# Fitting a nanobody to a helical patch on a STAS domain

A surface that mixes leucine, isoleucine and valine with serine, threonine and arginine poses a chemical problem: a binder must cover the nonpolar groups without stranding the polar ones away from water. Here such a surface belongs to a STAS domain-containing protein from an Omnitrophica bacterium, and the binder is a nanobody. All structures and binding effects below are predicted by a model, not measured in a laboratory.

Target: MSSENSKFDQESRVEDGIVIWEVNGALRQDNLGDLKKKLGKLLHEGHHYFIFDFEGLNALDSQGIGFFISALREIRSRNGRMVLIRVDAKFAALFELTLLNRVFEMFTDLETAKKSFGPVKDKEPV

Starting nanobody: QVQLVESGGGLVQAGGSLRLSCAASGSLFGVIFMGWYRQAPGKQRELVAAIFIEGIIAYADSVKGRFTLSRDNAKNTVYLQMNSLKPEDTAVYYCNVWKSDSYWGQGTQVTVSS

Modelled complex:
């Protein structure tokens, strides 16, 4: 899998009231518009609990990091919570050097992350 | 493209306070964070406080509760209020801006006497 030429792909689902959001490939500036739009839609629909799954992420530049910082703030402003899972060692090391490990909540796997939320209800239909 | 000017360092007794300033000029478009690093003799440079593009602030454990980072957007200036200073806080303090590259000030000496 080539890190420089990896297509960015993303997909989400809801499990137990939590948005599970997979991000794959190389996250670059031209992919951020779609991510921002989707986040806005999910928040408007009443979703406040998010797990971003980094397993398939090969590249993350400063603008991509900026998206996750902005997402964290927006989710928190709605009394929500955002966590990251399966963060590769190279990204975890970068986060440690920049104190982002004090900003982002991270877990090794989905099951542990879901348990950390406790009981969460699905969004009710209006 | 970003120029940084630090000020506010000096000599202070343990338990005292200092306020560091970092004024930025040039384009701040695309900046991810502004922060303060410090380097004591014989040690590696460490990040002690940072403010991120959305206003999120993070501190190293060694300074949390004693140091406060703030920003004046009108002056493009960040401040580091350092209270309850200890001799181990003695270091050269550097302002840093990160966007695609890092930009650094010249550093300001902080010396805390026992």
């Amino acid at each position: 899998m080539s890190s420089e030429n990896s297509k960015f792909d993303q997909e989400s689902r809801v499990e137990d009231g939590i948005v599970i959001w997979e991000v794959n490939g190389a996250l670059r500036q031209d992919n951020l518009g779609d991510l921002k739009k989707k986040l806005g839609k999910l928040l408007h629909e009443g979703h406040h609990y998010f797990i971003f799954d980094f397993e398939g992420l090969n590249a993350l530049d400063s603008q991509g990091i900026g998206f996750f910082i902005s997402a964290l703030r927006e989710i928190r402003s709605r009394n929500g919570r955002m966590v990251l899972i399966r963060v590769d060692a190279k990204f975890a090391a970068l986060f440690e050097l920049t104190l982002l490990n004090r900003v982002f909540e991270m877990f090794t796997d989905l099951e542990t992350a879901k348990k950390s939320f406790g009981p969460v209800k699905d969004k009710e239909p209006v | 493209q970003v120029q940084l000017v630090e000020s506010g360092g000096g000599l202070v007794q343990a338990g005292g306070s200092l306020r560091l300033s970092c004024a930025a000029s040039g384009s701040l478009f695309g900046v991810i964070f502004m922060g303060w690093y410090r380097q004591a003799p014989g040690k590696q440079r460490e990040l002690v406080a940072a403010i991120f593009i959305e206003g999120i602030i993070a501190y190293a454990d060694s300074v949390k509760g004693r140091f406060t980072l703030s920003r004046d957007n009108a002056k493009n200036t960040v401040y580091l209020q350092m209270n309850s200073l200890k001799p181990e806080d003695t270091a050269v303090y550097y302002c840093n801006v990160w966007k695609s590259d890092s930009y650094w000030g010249q550093g300001t000496q902080v010396t805390v006497s026992s």

Numbering runs sequentially along each chain rather than following an antibody scheme. Mutations are always in the nanobody, whose binding loops are CDR1, CDR2 and CDR3. Each mutant is built from and compared with the baseline, the best design so far.

## Ile56 to Phe, Tyr59 to Arg

This mutant is expected to be a weaker binder than the starting design. In CDR2, Ile56 rests against target Leu72 and Val103, while Tyr59 only grazes target Leu99 and Arg102. The mutant has no reliable placement, so its contacts are unknown. A rigid ring may fit poorly at 56, or the new arginine may repel target Arg102.

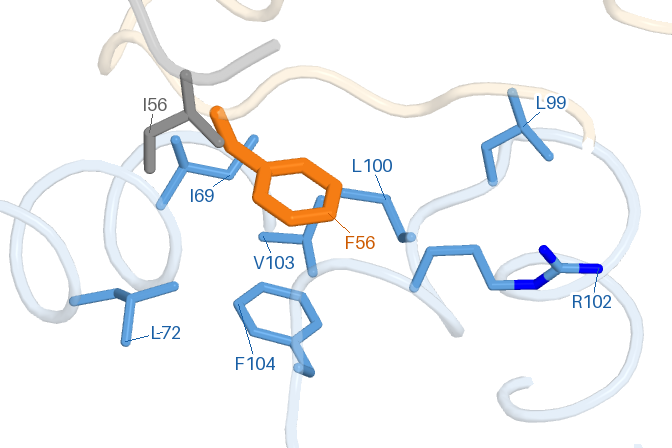
Ile56 to Phe, overlaid on the earlier pose near target Leu72 and Val103, with the old side chain gray, the new one orange and target residues blue. These views use one predicted model apiece and draw its polar contacts as dashes; only those that persist from model to model count as bonds in the text.

## Phe52 to Tyr, Ile53 to Val, Gly55 to Asp

Together, these CDR2 mutations are expected to give a much stronger binder, which becomes the baseline. Tyr52 keeps phenylalanine's contacts with target Ile69 and Leu100, reaches target Val103, and hydrogen-bonds to the backbone of target Thr98. Val53 settles against target Ile69, whereas Ile53 only brushed target Gly66 and Ser70. Position 55 makes no lasting contact either way, and nanobody Glu54 stops packing against target Ser70.

Tyrosine plausibly helps because its ring covers nonpolar surface while its hydroxyl satisfies a polar group, but the three mutations cannot be credited separately.

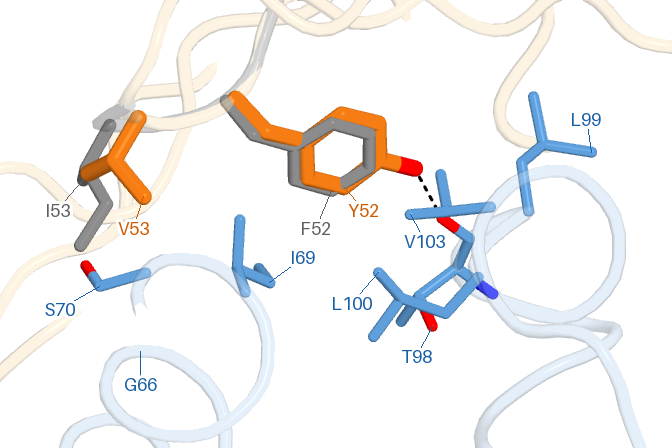
Phe52 to Tyr and Ile53 to Val, with target Ile69, Thr98, Leu100 and Val103.

## Ile32 to Leu, Glu54 to Tyr

A much weaker binder is expected from this pair. Ile32 in CDR1 lies against target Ser62 and Gly66, and Glu54 forms a salt bridge and a backbone hydrogen bond with target Arg73. The model cannot place the mutant with confidence. Leucine's different branching or tyrosine's bulk could be responsible.

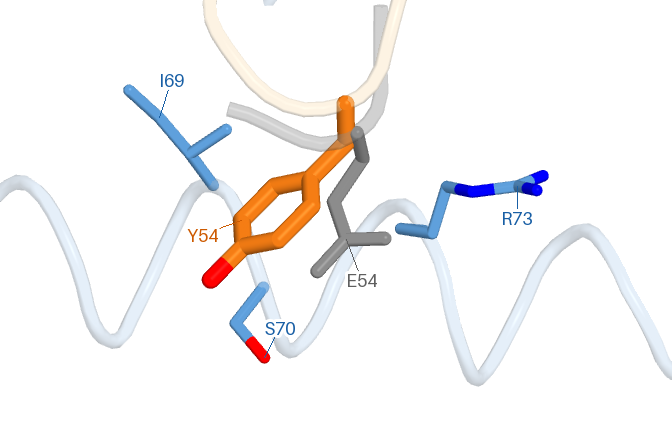
Glu54 to Tyr beside target Ile69, Ser70 and Arg73.

## Ile32 to Val, Glu54 to Gly

This mutant is expected to be a stronger binder and replaces the baseline. Val32 retains target Ser62 but loses Gly66. Gly54 gives up the salt bridge and packing with target Arg73 while keeping the backbone hydrogen bond, and Trp98 in CDR3 gains contact with target Thr98.

The salt bridge is therefore dispensable in this combination, perhaps because pairing charges barely repays the cost of stripping away their water. Smaller side chains may also let the loops settle more comfortably.

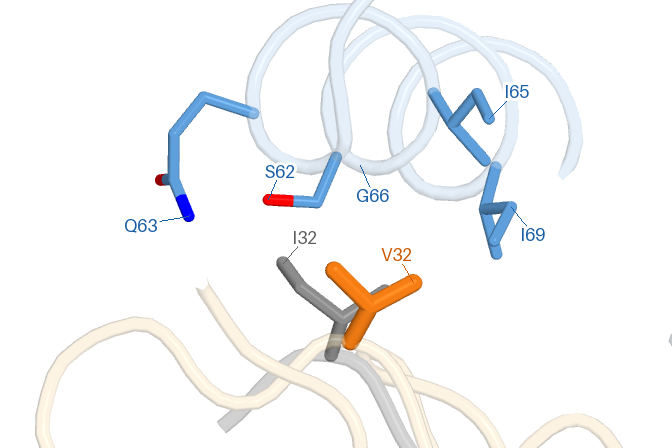
Ile32 to Val near target Ser62, Ile65 and Gly66.

## Val32 to Ser, Val53 to Gln

These mutations are expected to make a far weaker binder. The valines pack against target Ser62 and Ile69, respectively, and their replacement leaves no dependable pose. Polar side chains may be paying to leave water without finding new partners.

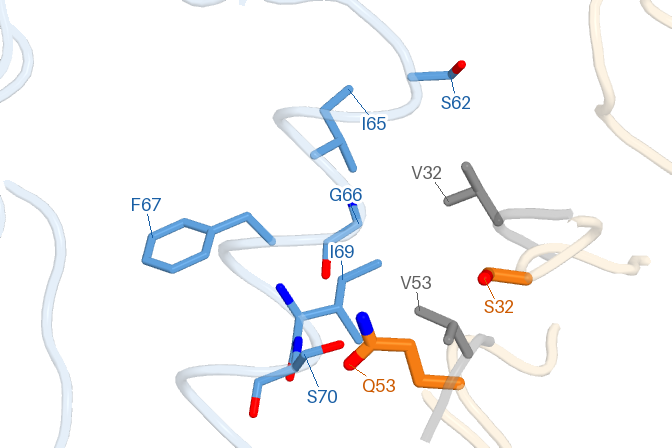
Val32 to Ser and Val53 to Gln, overlaid on the earlier pose near target Ser62 and Ile69.

## Phe33 to Met, Ser102 to Gln

The model expects a stronger binder, and both mutations are carried forward. In CDR1, Met33 only skims target Thr98, which Phe33 packed against, while Val32 regains target Gly66. Nanobody position 102, in CDR3, has no consistent contact before or after. Flexible methionine may give its neighbor room, though the contacts do not clearly explain the gain.

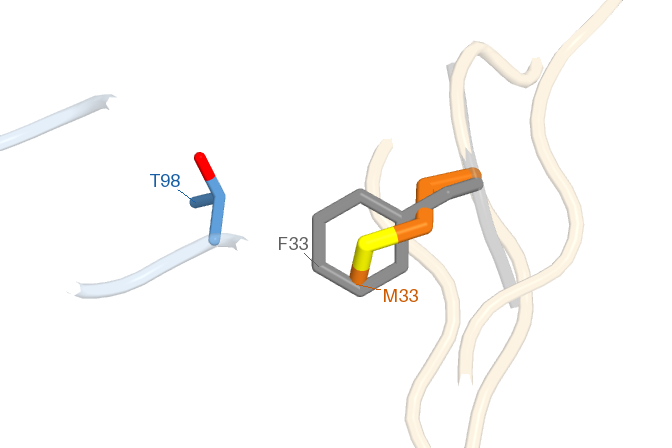
Phe33 to Met beside target Thr98.

## Ile56 to Pro, Trp98 to Phe

This pair is expected to be a much weaker binder. Ile56 meets target Val103, and Trp98 spans target Ser62, Ile65 and Thr98. No convincing pose survives. Proline may distort CDR2, and phenylalanine may be too small to cover the surface that tryptophan does.

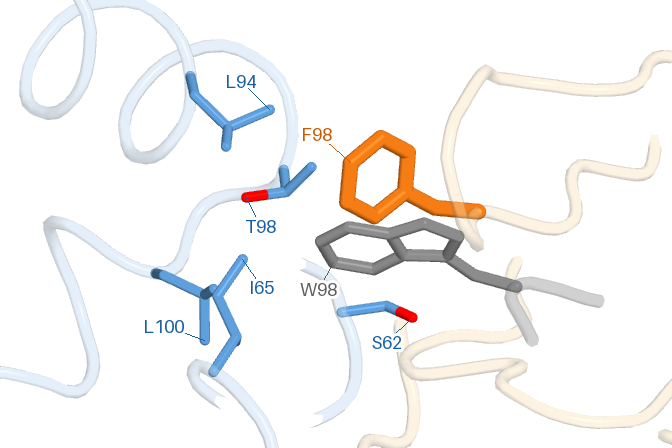
Trp98 to Phe among target Ser62, Ile65 and Thr98.

## Tyr52 to Leu, Lys99 to Leu

Here the expectation is a far weaker binder. Leucine lacks the ring and hydroxyl with which Tyr52 engages the target, a likely reason the placement becomes uncertain. Lys99 in CDR3 bonds to target Ser62 through its backbone, which leucine could in principle also do.

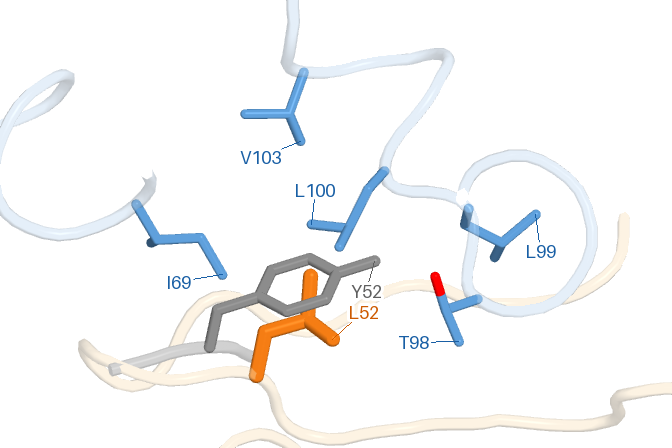
Tyr52 to Leu near target Ile69, Thr98 and Leu100.

## Tyr52 to Arg, Ile56 to Val

The mutant is expected to be a substantially weaker binder. Its pose is unresolved, but arginine would bring a charge to the nonpolar target Ile69, Leu100 and Val103. Shortening Ile56 might also loosen its hold on target Val103.

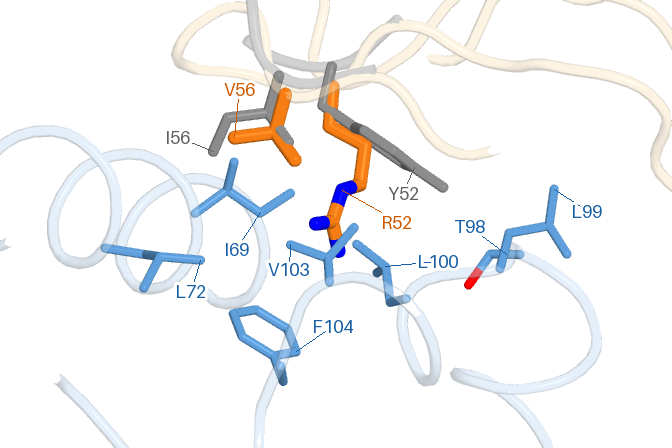
Tyr52 to Arg and Ile56 to Val, overlaid on the earlier pose near target Ile69, Leu100 and Val103.

## Val32 to Tyr, Tyr59 to Trp

With these mutations, a much weaker binder is expected. Tyr32 keeps target Ser62 but trades Gly66 for Ile65, and nanobody Gly30 loses its backbone hydrogen bond to target Gln63. Trp59 merely brushes target Arg102. The ring at 32 may push CDR1 out of position.

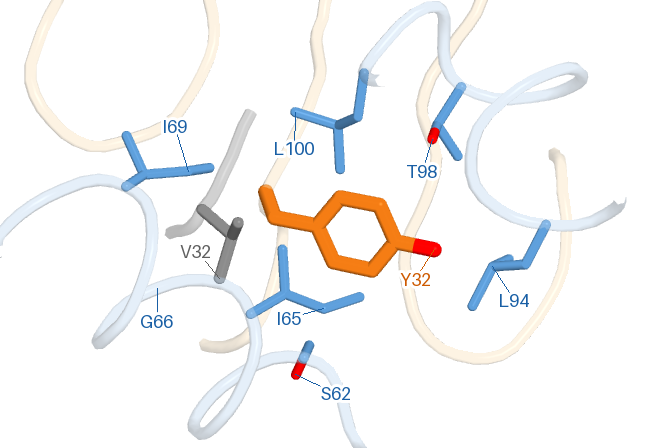
Val32 to Tyr near target Ser62, Ile65 and Gly66.

## Gly30 to Leu, Tyr52 to Trp

This combination is expected to be a far weaker binder. Leu30 in CDR1 preserves the backbone bond to target Gln63. Trp52 keeps target Ile69 and Leu100 and adds packing against Ile65 and Thr98, but loses Val103 and the hydrogen bond to the Thr98 backbone. Nanobody Ile56 gains target Ile69. Extra packing may not make up for the lost bond, although replacing a flexible glycine could also cost something.

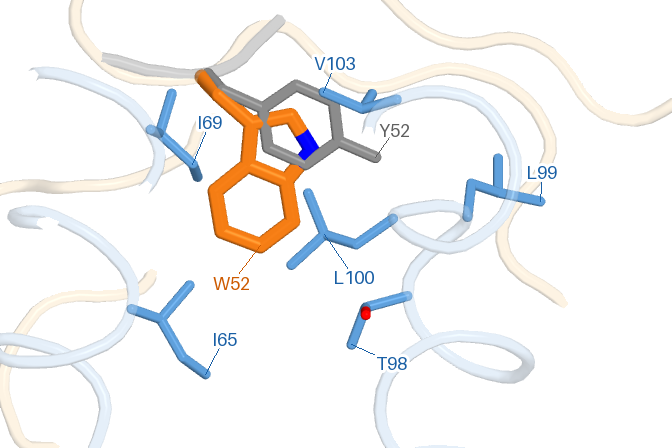
Tyr52 to Trp among target Ile65, Ile69, Thr98 and Leu100.

## Tyr52 to Ser, Gly54 to Ser

The double serine mutant is expected to be a much weaker binder. Gly54 hardly touches target Arg73 in this baseline, so the loss of a clear pose more likely reflects position 52. Serine has a hydroxyl, but neither tyrosine's reach nor its nonpolar surface.

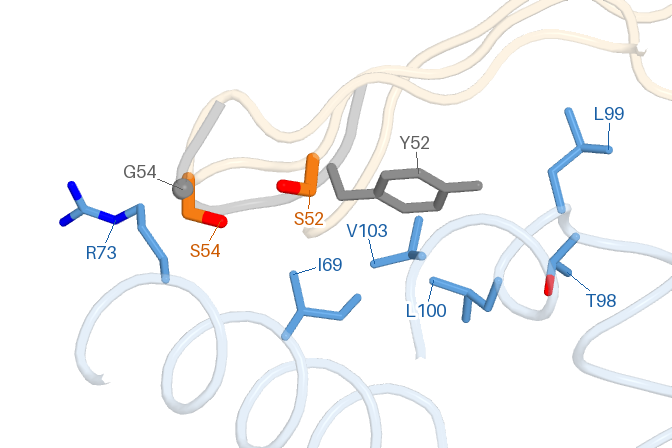
Tyr52 to Ser and Gly54 to Ser, overlaid on the earlier pose near target Ile69, Arg73 and Thr98.

## Val32 to Glu, Val53 to Tyr

A far weaker binder is the expected result. No trustworthy pose emerges. Glutamate would put a charge against target Ser62 and Gly66, neither of which can neutralize it, and tyrosine may be too large for the space beside target Ile69.

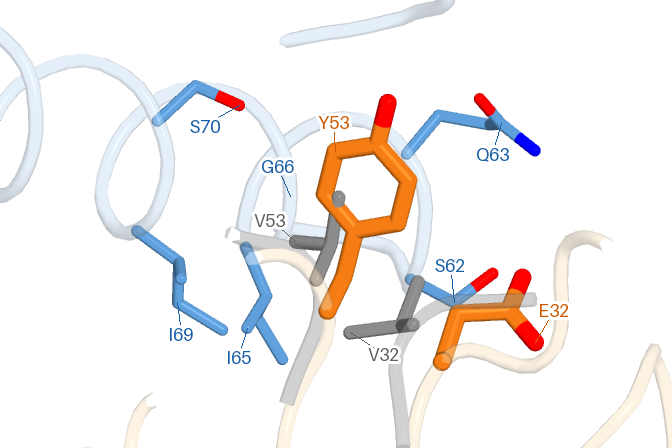
Val32 to Glu and Val53 to Tyr near target Ser62, Gly66 and Ile69.

## Val32 to Ala, Tyr59 to Phe

These mutations are expected to yield a much weaker binder. Ala32 holds target Ser62 but loses Gly66, Phe59 keeps the same faint contacts as tyrosine, and nanobody Trp98 gains target Leu94. Alanine may underfill its space, but such modest contact changes do not explain so large a drop.

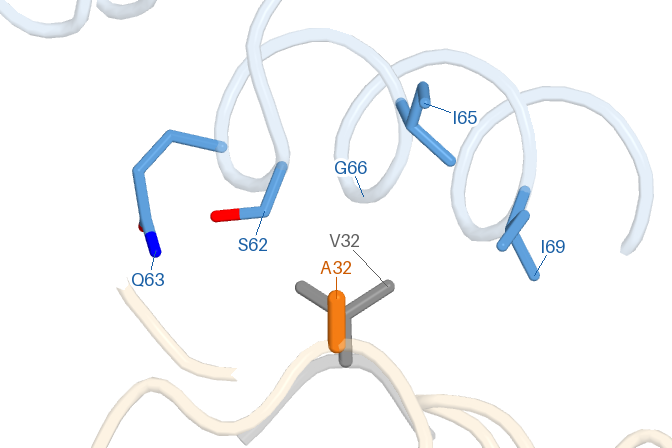
Val32 to Ala near target Ser62 and Gly66.

## Tyr52 to Ile, Trp98 to Ser

The model expects this mutant to be a far weaker binder. It removes the ring that covers target Ile69 and Leu100 along with the ring that covers target Ser62 and Ile65. The smaller replacements probably leave too little matching surface to define a pose.

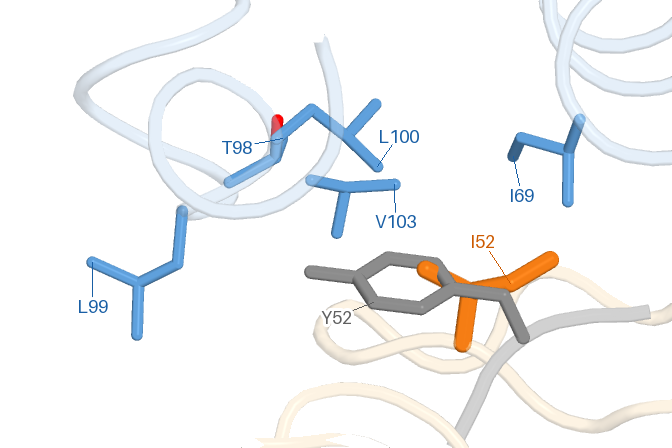
Tyr52 to Ile near target Ile69, Leu100 and Val103.

## Gly30 to Met, Ile56 to Glu

This design is expected to be a much weaker binder. Met30 keeps the backbone bond to target Gln63 and adds packing against it. Glu56 still meets target Val103 and forms a salt bridge with target Arg76. Since contacts are gained, the cost presumably lies elsewhere, perhaps in drawing a carboxylate toward nonpolar surface or restricting the backbone at 30.

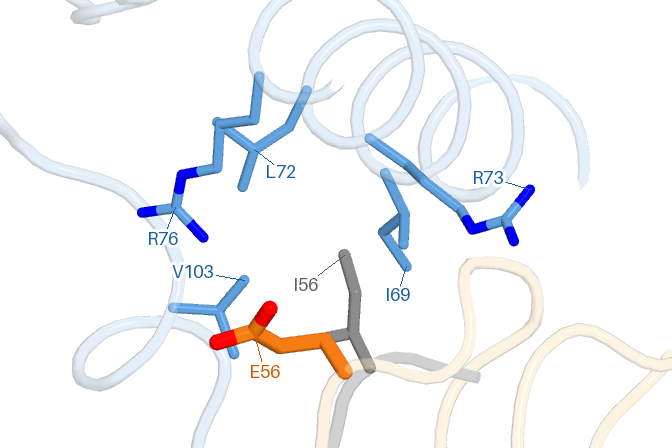
Ile56 to Glu near target Arg76 and Val103.

## Tyr52 to Ala, Ala58 to Val, Trp98 to Asn

For this triple mutant, a far weaker binder is expected. Both aromatic side chains are gone, and the model finds no secure placement. Ala58 in CDR2 only lightly touches target Leu99, Arg102 and Val103, and any effect of enlarging it cannot be separated from those losses.

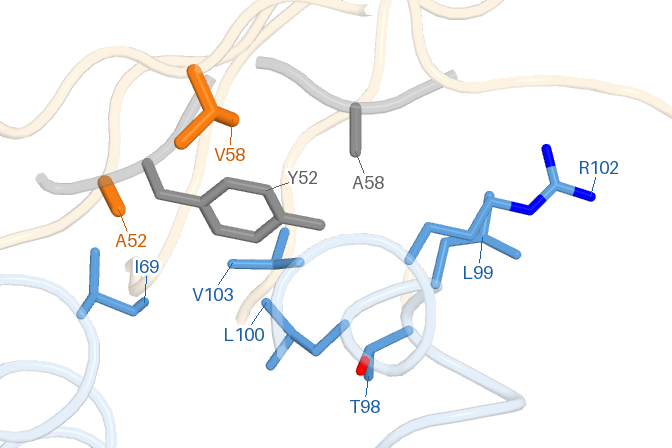
Tyr52 to Ala and Ala58 to Val near target Ile69, Leu99 and Val103.

## Tyr52 to Thr, Tyr59 to Leu

This pair is expected to produce a much weaker binder. Threonine is probably too short to cover target Ile69 and Leu100 while reaching the backbone of target Thr98, and the pose is indeterminate. Tyr59 contributes little direct contact, though it may support the loop.

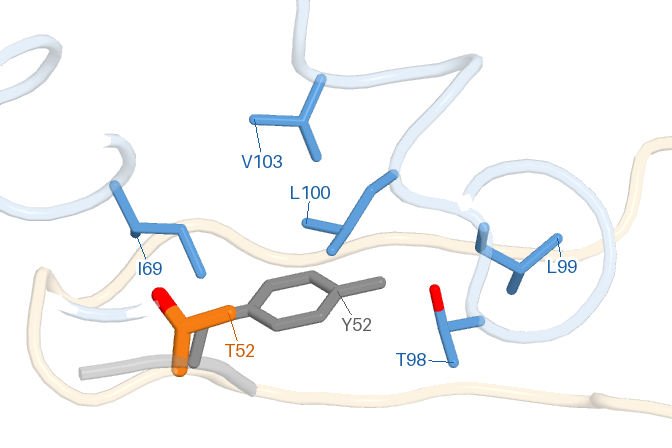
Tyr52 to Thr, overlaid on the earlier pose near target Ile69, Thr98 and Leu100.

## Met33 to Phe, Val53 to Ile, Gln102 to Asn

The mutant is expected to be a far weaker binder. Phe33 again packs against target Thr98, and Ile53 adds target Gly66 to its contact with Ile69. Nanobody Val32 loses target Gly66, while Asn102, like glutamine, has no persistent partner. The larger side chains may crowd Val32, which would fit its regaining that contact when Met33 was introduced.

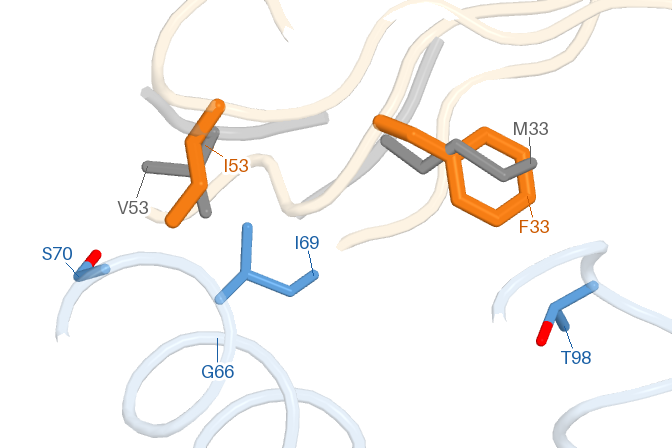
Val53 to Ile and Met33 to Phe near target Gly66, Ile69 and Thr98.

## The resulting design

The best design is the baseline established by Phe33 to Met and Ser102 to Gln. It also carries Val32, Tyr52, Val53, Gly54 and Asp55. Its interface is modelled with confidence, and it is expected to be a much stronger binder than the starting nanobody.

Final nanobody: QVQLVESGGGLVQAGGSLRLSCAASGSLFGVVMMGWYRQAPGKQRELVAAIYVGDIIAYADSVKGRFTLSRDNAKNTVYLQMNSLKPEDTAVYYCNVWKSDQYWGQGTQVTVSS

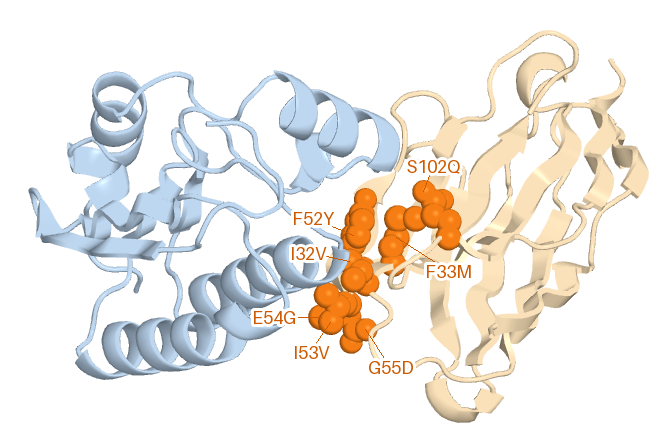
The final complex, with the target pale blue, the nanobody pale orange and side chains that differ from the start as orange spheres.

## What this target asks of a binder

The predictions favor two aromatic anchors: Tyr52, covering target Ile69, Leu100 and Val103 while bonding to the backbone of target Thr98, and Trp98, lying across target Ser62, Ile65 and Thr98. Around them, they favor compact, branched nonpolar side chains: Val32 against target Ser62 and Gly66, Val53 against target Ile69, and Ile56 against target Val103.

The nanobody backbone at Gly30 and Lys99 bonds to target Gln63 and Ser62, respectively. In the framework, Leu47 covers target Thr98 and Leu99, and Asp61 pairs with target Arg102, although neither framework residue is varied here.

The predictions disfavor replacing either anchor, putting polar or bulky groups at 32, 53 or 56, and replacing Gly30 or Tyr59. Because every mutant combines mutations, these preferences are inferences from recurring patterns. Overall, close fit is favored over added contact: a design that gives up a salt bridge is predicted to bind more strongly, and one that gains a salt bridge much more weakly.